Substitutions in a nanobody against an archaeal DUF91 domain-containing protein

The target is a DUF91 domain-containing protein from Archaea, or possibly one domain of it: MAERRYIVRYPHMGPEESRIWHKFLAMTSLRFIRIEYDVRVGTGFIPKWLEEEYKTKLELYNKGLISRKELELTEATIKSVSALTKLRIDAVGETEREIWIFEVKPRAGRSALGQLESYYFWFIRQRRPTKPVRLACVCYEVDPNLEPIFASKGIRIFKVPK

The starting nanobody, numbered sequentially rather than by an antibody scheme: QVQLVESGGGLVQAGGSLRLSCVVSGSLSNVSAMGWYRQAPGKQRELVAAILSSGRIYYVDSVKGRFTISKDNAKKTVYLQMNSLKPEDTADYFCNLRFGPNGEDEVWGQGTQVTVSS

Co-folded model of the target and the binder:
Amino acid sequence: MAERRYIVRYPHMGPEESRIWHKFLAMTSLRFIRIEYDVRVGTGFIPKWLEEEYKTKLELYNKGLISRKELELTEATIKSVSALTKLRIDAVGETEREIWIFEVKPRAGRSALGQLESYYFWFIRQRRPTKPVRLACVCYEVDPNLEPIFASKGIRIFKVPK
Amino acid sequence: QVQLVESGGGLVQAGGSLRLSCVVSGSLSNVSAMGWYRQAPGKQRELVAAILSSGRIYYVDSVKGRFTISKDNAKKTVYLQMNSLKPEDTADYFCNLRFGPNGEDEVWGQGTQVTVSS
């Protein structure tokens, strides 16, 4: 009986996305000097109920009606929730000349477009790279309705075989 | 060394309930959050619920009031009780543990599929 080979996994990718990414790395002519995975950008998301809790607790604290520790619990919750809800870039690959932001999906569509644009916005503001930044989706296939839009925005599509 | 195995997924009619389980093997030392994420086809994986190290619980707005996250430390198990299920809840559900205060180190399970039919 043949032994099952362990599929190479990348920190936050599921099995299918890991297979796509592995194939891309085997096929690509891009010469990465460094690849960083699961790059967190943005500020995270604070749901309205937690924002309201903070406003209420801050007001009570300023009036001397609750302790600093009670306010600190809410602040710690905000910090934790913000960290848990940051945007996550699948891979950031640096070449000698440029930096690539990658989204890995079986099918490149509207979600990949929105993700890549969101990643770009925060990456350049928080990382302040000195090289040009390129956007790409690595996938099996692309939604035909989105293909011209990807092209018009300079977003590269790297197709790998199924 | 830490491994997560999800179970409890399946097919259920809208309005129904499911309970997901995530059994942890290995050490729970320095765990800062225990949570469930979900990913629908073609969509970004999103945080659904988490138990923070403080004991506080987070839910995404779309599930608040319908889902309950809990844990059983003796069984090293994290649960997601999902009530009043909607077709929009259809996704792969992944258990996640995070370590350290910023959650930079984490472990994922393999996922369990939940399908909610109308």

All structures and binding outcomes here are predicted from modelled complexes, not measured.

Does Y58→I, in the binder's CDR2, help or hurt predicted binding? It helps greatly. The starting design has no reliable placement on the target, whereas this variant docks with I58 against the target's helical residues W49 and V81. A branched aliphatic side chain probably fits this hydrophobic patch better than a broad phenol ring. The variant becomes the running best.

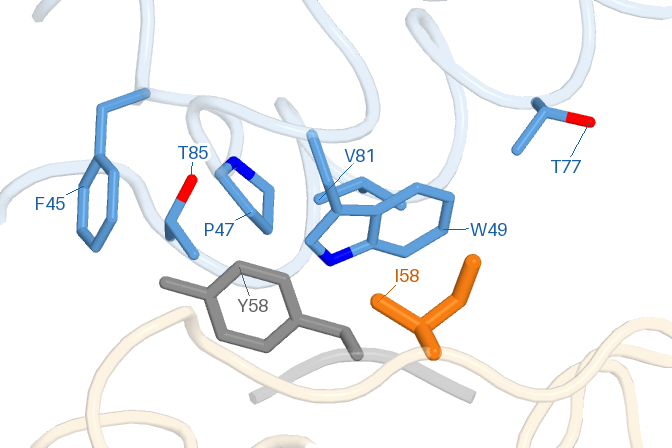
Y58→I near target W49 and V81, with the old side chain gray, the new one orange and target residues blue. Here and below, any dashes link polar atoms that lie close in one sampled model; the text goes by what most predictions agree on, which may be fewer bonds.

Before I58→F goes on an order sheet, is it expected to hurt binding? Yes, severely. The packing against target W49 and V81 gives way to an uncertain placement. Phenylalanine lacks tyrosine's hydroxyl yet shares its trouble, which suggests that the ring itself is a poor fit. I58 stays.

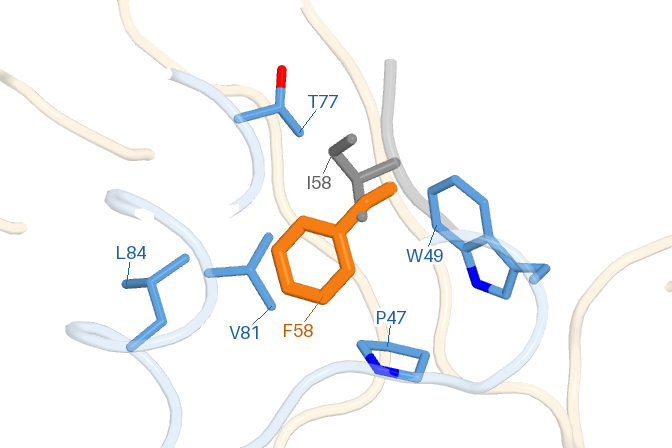
I58→F near target W49 and V81.

How does predicted affinity change with I58→V and, in CDR3, E106→G? It rises. V58 still touches target W49 and V81. E106 formed salt bridges with target R40 and R88 but also lay near the like-charged D38, and G106 has no lasting contact. Elsewhere, binder A33 gains packing on target L84, W108 meets P11, and the R45 backbone hydrogen-bonds to R88. Binder L47 and R98 leave L84, and R98 moves away from the like-charged R88. Relieved repulsion may contribute, but neither substitution can be credited alone. Both enter the running best.

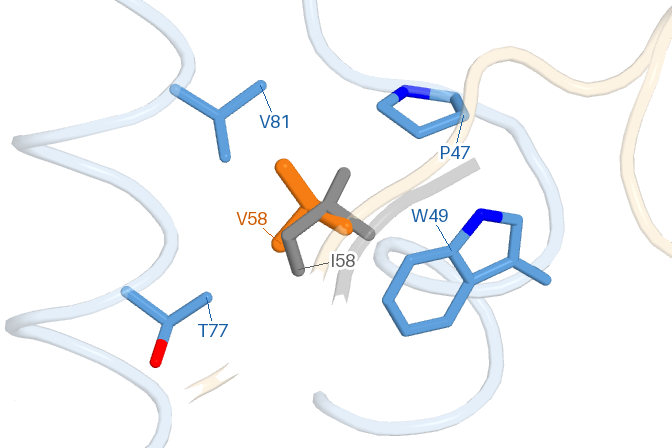
I58→V near target W49 and V81.

What is the modelled binding outcome of R56→K, V58→F and Y59→F, all in CDR2? Binding is badly impaired, and no dependable complex emerges. In the running best, R56 forms a salt bridge with target E53 and both hydrogen-bonds to and packs against T77, while the Y59 backbone bonds to W49. F58 was damaging on its own and could suffice here, so the other substitutions are hard to judge. None is kept.

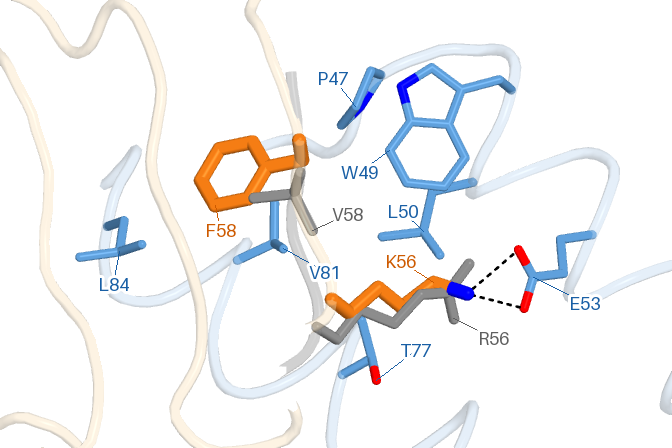
R56→K and V58→F near target W49, E53, T77 and V81.

Is the variant with S32→A, S54→N and D105→I, one in each CDR, predicted to be the better binder? Yes, it is predicted better. Positions 32 and 105 make no persistent target contact before or after, and N54 only grazes target L73, which S54 did not steadily reach. Binder L47 regains its packing on target L84. These small changes do not clearly explain the gain. All three substitutions join the running best.

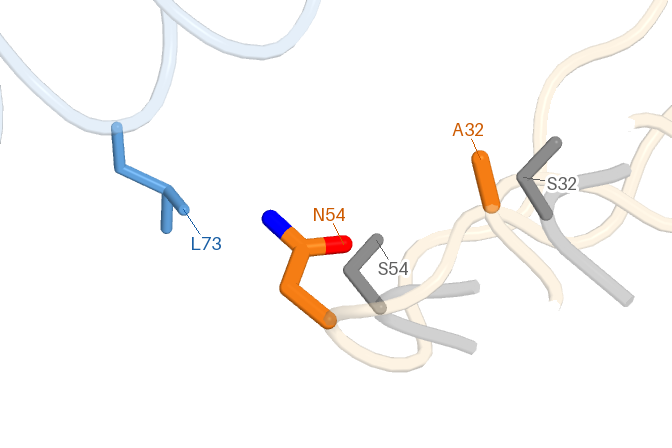
S54→N and S32→A, with target L73.

Do A33→P in CDR1 and E104→D in CDR3 help or hurt predicted binding? They hurt greatly. Position 33 loses its packing on target L84, and position 104 its faint contact with R40. The binder shifts, breaking the hydrogen bonds from its R45 and D61 to the target backbone at P11 and W49. Proline's constrained backbone may be the cause, though it is not tested alone. The running best stands.

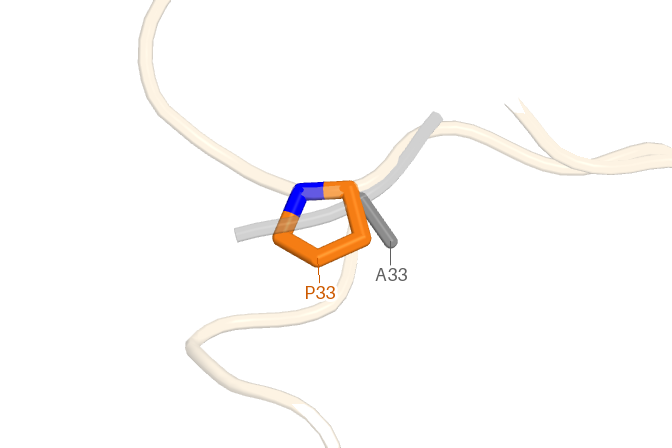
A33→P, with the old binder laid onto the new pose and no target residue near enough to draw.

Should anyone ordering L52→K with Y59→F, both in CDR2, expect weaker binding? Yes, predicted binding suffers heavily, and the binder has no convincing position. L52 lay against T77 and S80 on a target helix, where lysine could bury a charge without a partner. Y59 bonded to target W49 through its backbone, which phenylalanine shares, so K52 is the likelier culprit. Neither is retained.

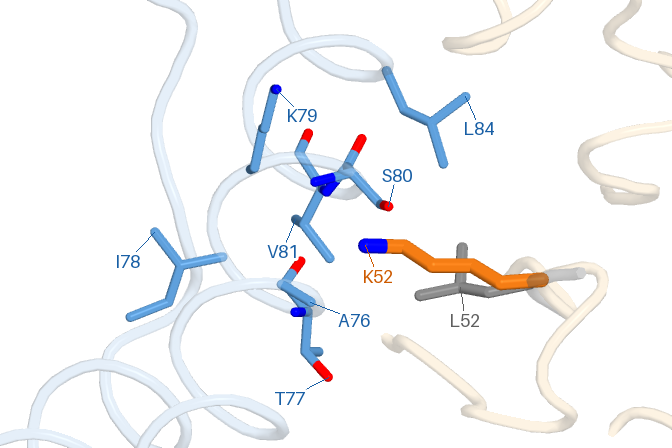
L52→K near target T77, S80 and V81, with the variant laid onto the earlier design's pose.

What happens to predicted affinity with N54→F, I57→W and Y59→E in CDR2? It falls sharply. F54 rests more fully on target L73, and W57 merely brushes W49, as I57 did, but E59 loses the backbone bond to W49. Binder Y37 and A50 gain packing on target L84, while Q44 loses its hydrogen bond to Y119, L52 leaves T77 and D61 leaves P47. The new hydrophobic contacts apparently cannot offset losses spread across the interface. The variant is dropped.

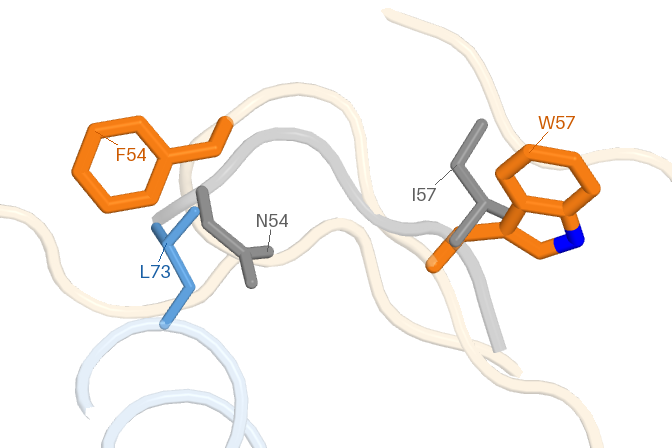
N54→F and I57→W with target L73, the old binder laid onto the new pose.

How does modelled binding respond to Y59→L? It is essentially unchanged. L59 keeps the hydrogen bond to target W49, which uses the binder's main chain and evidently needs no aromatic ring. With nothing clearly gained, the running best keeps Y59.

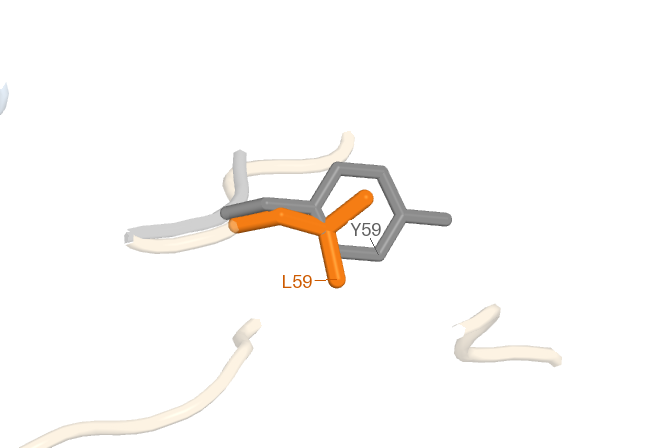
Y59→L, with no target residue near enough to draw.

Do L52→F and N54→Q make a better predicted binder? No, a much worse one. Where L52 touched target T77 and S80, F52 lies against S80, V81 and L84, and binder A33 loses its own contact with L84. Q54 skims target L73 just as N54 did. The larger ring may crowd a space that A33 helps fill, though the pair is not separated. Both are discarded.

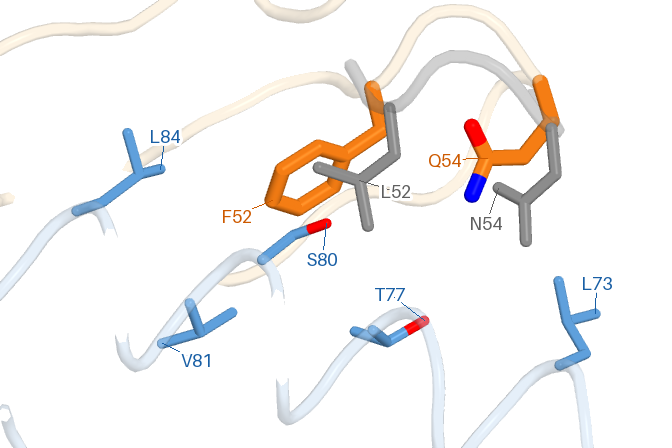
L52→F and N54→Q near target L73, T77, S80, V81 and L84.

Do L52→G and the CDR3 substitutions R98→Q and N102→D help or hurt predicted binding? They hurt greatly, and the binder docks differently. G52 has no side chain to lay against target T77 and S80, and only grazes L84. R98 packed on target R40 and L84, despite sharing R40's charge, whereas Q98 sits on P47. D102 loses the light touch N102 had on R40. Lost packing plausibly outweighs any relief of repulsion, and the running best is unchanged.

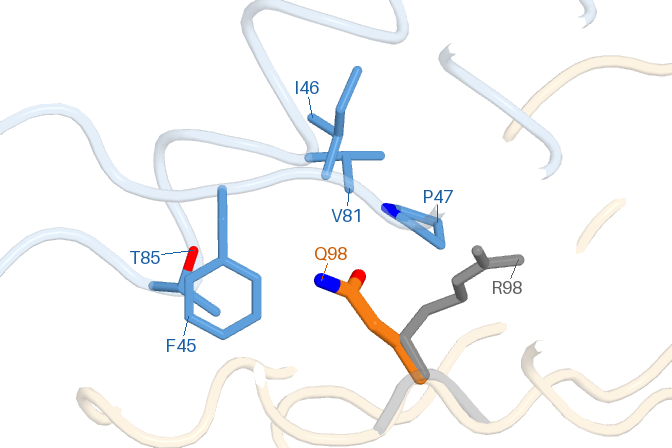
R98→Q near target F45, I46 and P47, with the old binder laid onto the new pose.

Before L52→Q and G103→L are ordered, are they expected to weaken binding? Yes, drastically, leaving no trustworthy docking. Glutamine puts a polar amide where leucine packed on target T77 and S80. In CDR3, G103 hydrogen-bonded to target R40 through its backbone, perhaps in a shape that glycine adopts most easily. Either change could be responsible, and neither is kept.

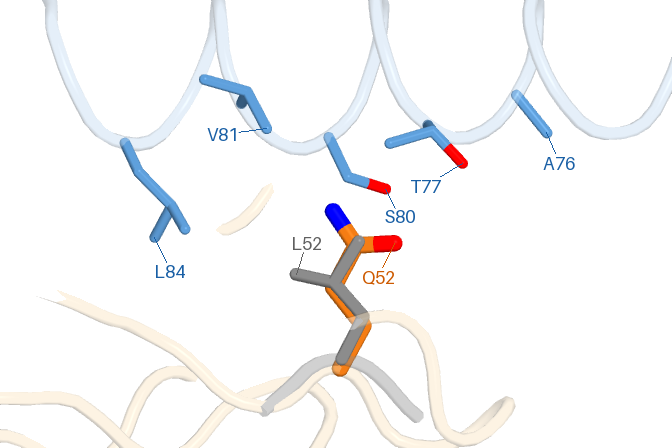
L52→Q near target T77, S80 and V81, with the variant laid onto the earlier design's pose.

Where does predicted affinity go with R56→Y and E104→Q? It drops steeply, and the binder's placement becomes uncertain. Tyrosine cannot reproduce arginine's salt bridge with target E53 and may not preserve its contacts with T77. E104 had only a marginal contact with target R40, so suspicion falls mainly on Y56. The running best stands.

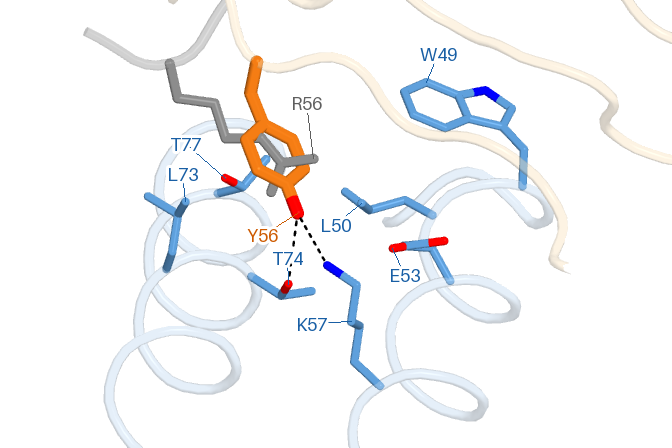
R56→Y near target E53 and T77.

What binding outcome is computed for Y59→A, G103→D and E104→H? Binding is impaired, though not drastically. A59 preserves the backbone bond to target W49. D103 loses glycine's backbone bond to target R40 and hardly touches it, despite their opposite charges, while H104 has no steady contact. Binder R45 and W108 also lose hydrogen bonds to the target's P11 backbone and D38. This points toward a disturbed CDR3, and the variant is set aside.

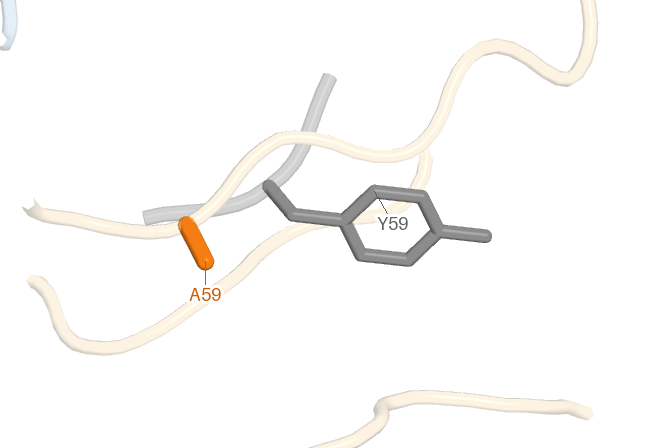
Y59→A, with no target residue near enough to draw.

Is the variant with R56→K and I57→A predicted to bind better? No, far worse, with no reliable complex. I57 only brushed target W49, whereas R56 engaged both E53 and T77. Lysine keeps the charge but lacks arginine's reach and multiple hydrogen-bond directions, which may matter here, although A57 could also unsettle the loop. Neither is carried forward.

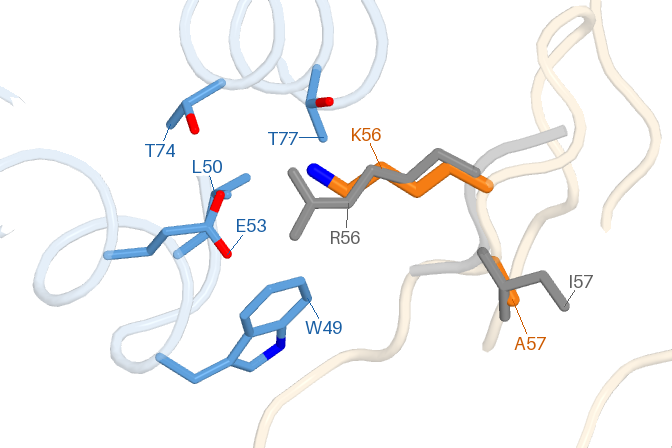
R56→K and I57→A near target W49, E53 and T77, with the variant laid onto the earlier design's pose.

Do N54→V and Y59→L help or hurt predicted binding? Neither. V54 packs on target L73, which asparagine only skimmed, and L59 again holds the backbone bond to W49. Since L59 alone made little difference, extra hydrophobic contact at L73 seems to be worth little. The running best stays.

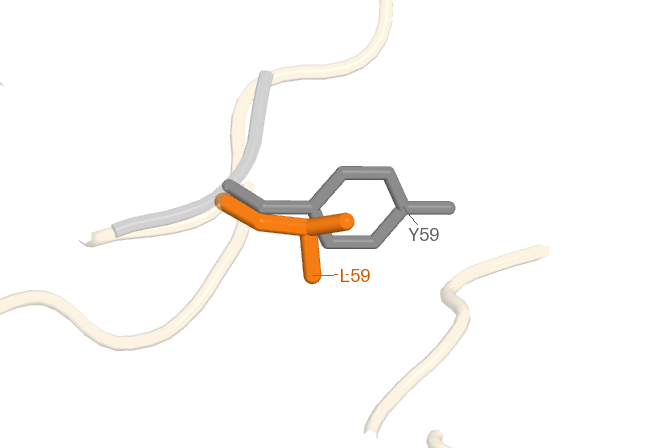
Y59→L, with no target residue near enough to draw.

Would an order for L52→W be expected to yield a weaker binder? Yes, a far weaker one, with no credible placement on the target. This substitution stands alone, so the loss belongs to position 52. The indole is probably too bulky for the space leucine occupies against target T77 and S80. L52 remains.

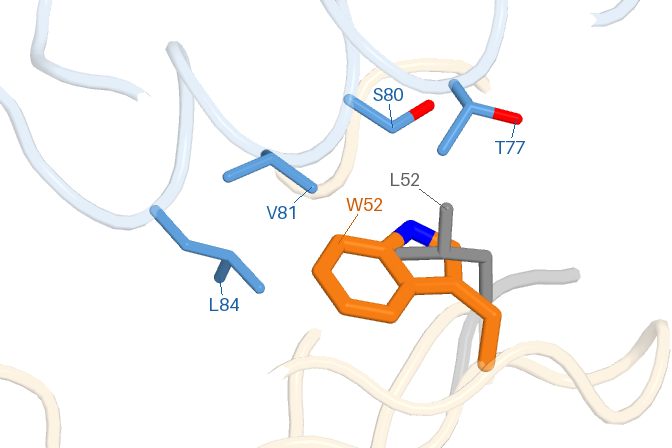
L52→W near target T77, S80, V81 and L84.

How does I57→L affect predicted affinity? It holds steady. The faint contact with target W49 disappears, while binder R98 gains a salt bridge with target D38 and W108 packs on R88. These distant gains bring no clear benefit, and position 57 seems to tolerate either isomer. I57 is retained.

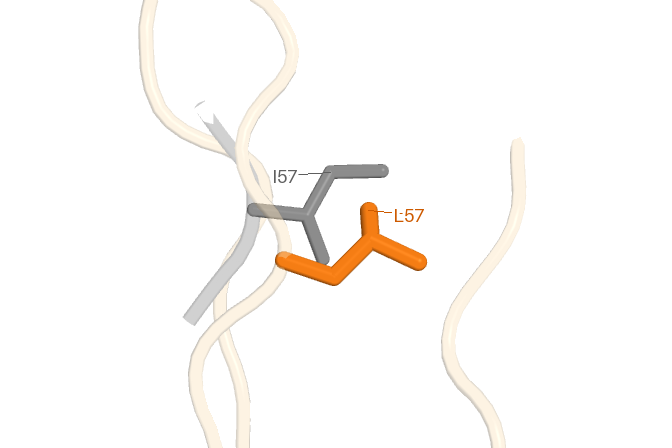
I57→L, with no target residue near enough to draw.

The best design overall carries S32→A, S54→N, Y58→V, D105→I and E106→G. It has a confidently modelled interface and is predicted to bind far better than the start: QVQLVESGGGLVQAGGSLRLSCVVSGSLSNVAAMGWYRQAPGKQRELVAAILSNGRIVYVDSVKGRFTISKDNAKKTVYLQMNSLKPEDTADYFCNLRFGPNGEIGVWGQGTQVTVSS

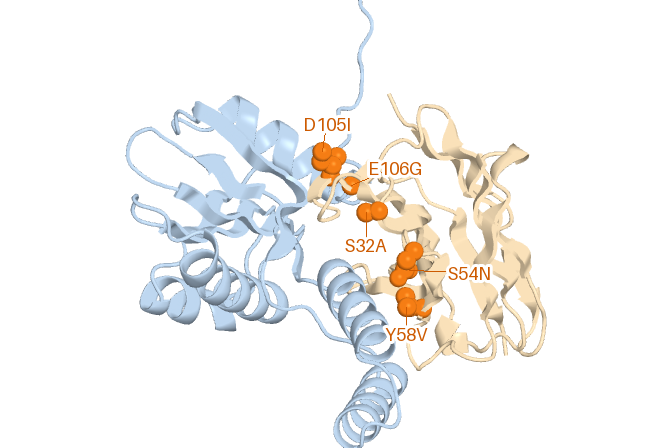
The whole final complex, with the target pale blue, the binder pale orange and side chains that differ from the start as orange spheres.

Against this target, the predictions favor close, moderately sized packing on its helices. Binder position 58 needs a branched aliphatic side chain, valine or isoleucine, against target W49 and V81. Position 52 does best with leucine against T77 and S80, and position 56 with arginine for E53 and T77. Every variant altering L52 or R56 fares far worse, though only L52→W is tested alone. Binder A33, L47 and R98 gather around target L84.

The predictions also favor preserving the hydrogen bonds from the binder's backbone at 59 to target W49 and at G103 to R40, along with those from framework residues Y37, Q44, R45, D61 and W108 to target L84, Y119, P11, K48 and W49, and D38, respectively. There is some freedom for valine at 54 and leucine at 57 or 59, and the salt bridges of E106 appear dispensable. Avoid aromatic rings at 52 and 58, and be wary of polar residues or glycine at 52, proline at 33, and any replacement for R56 or G103.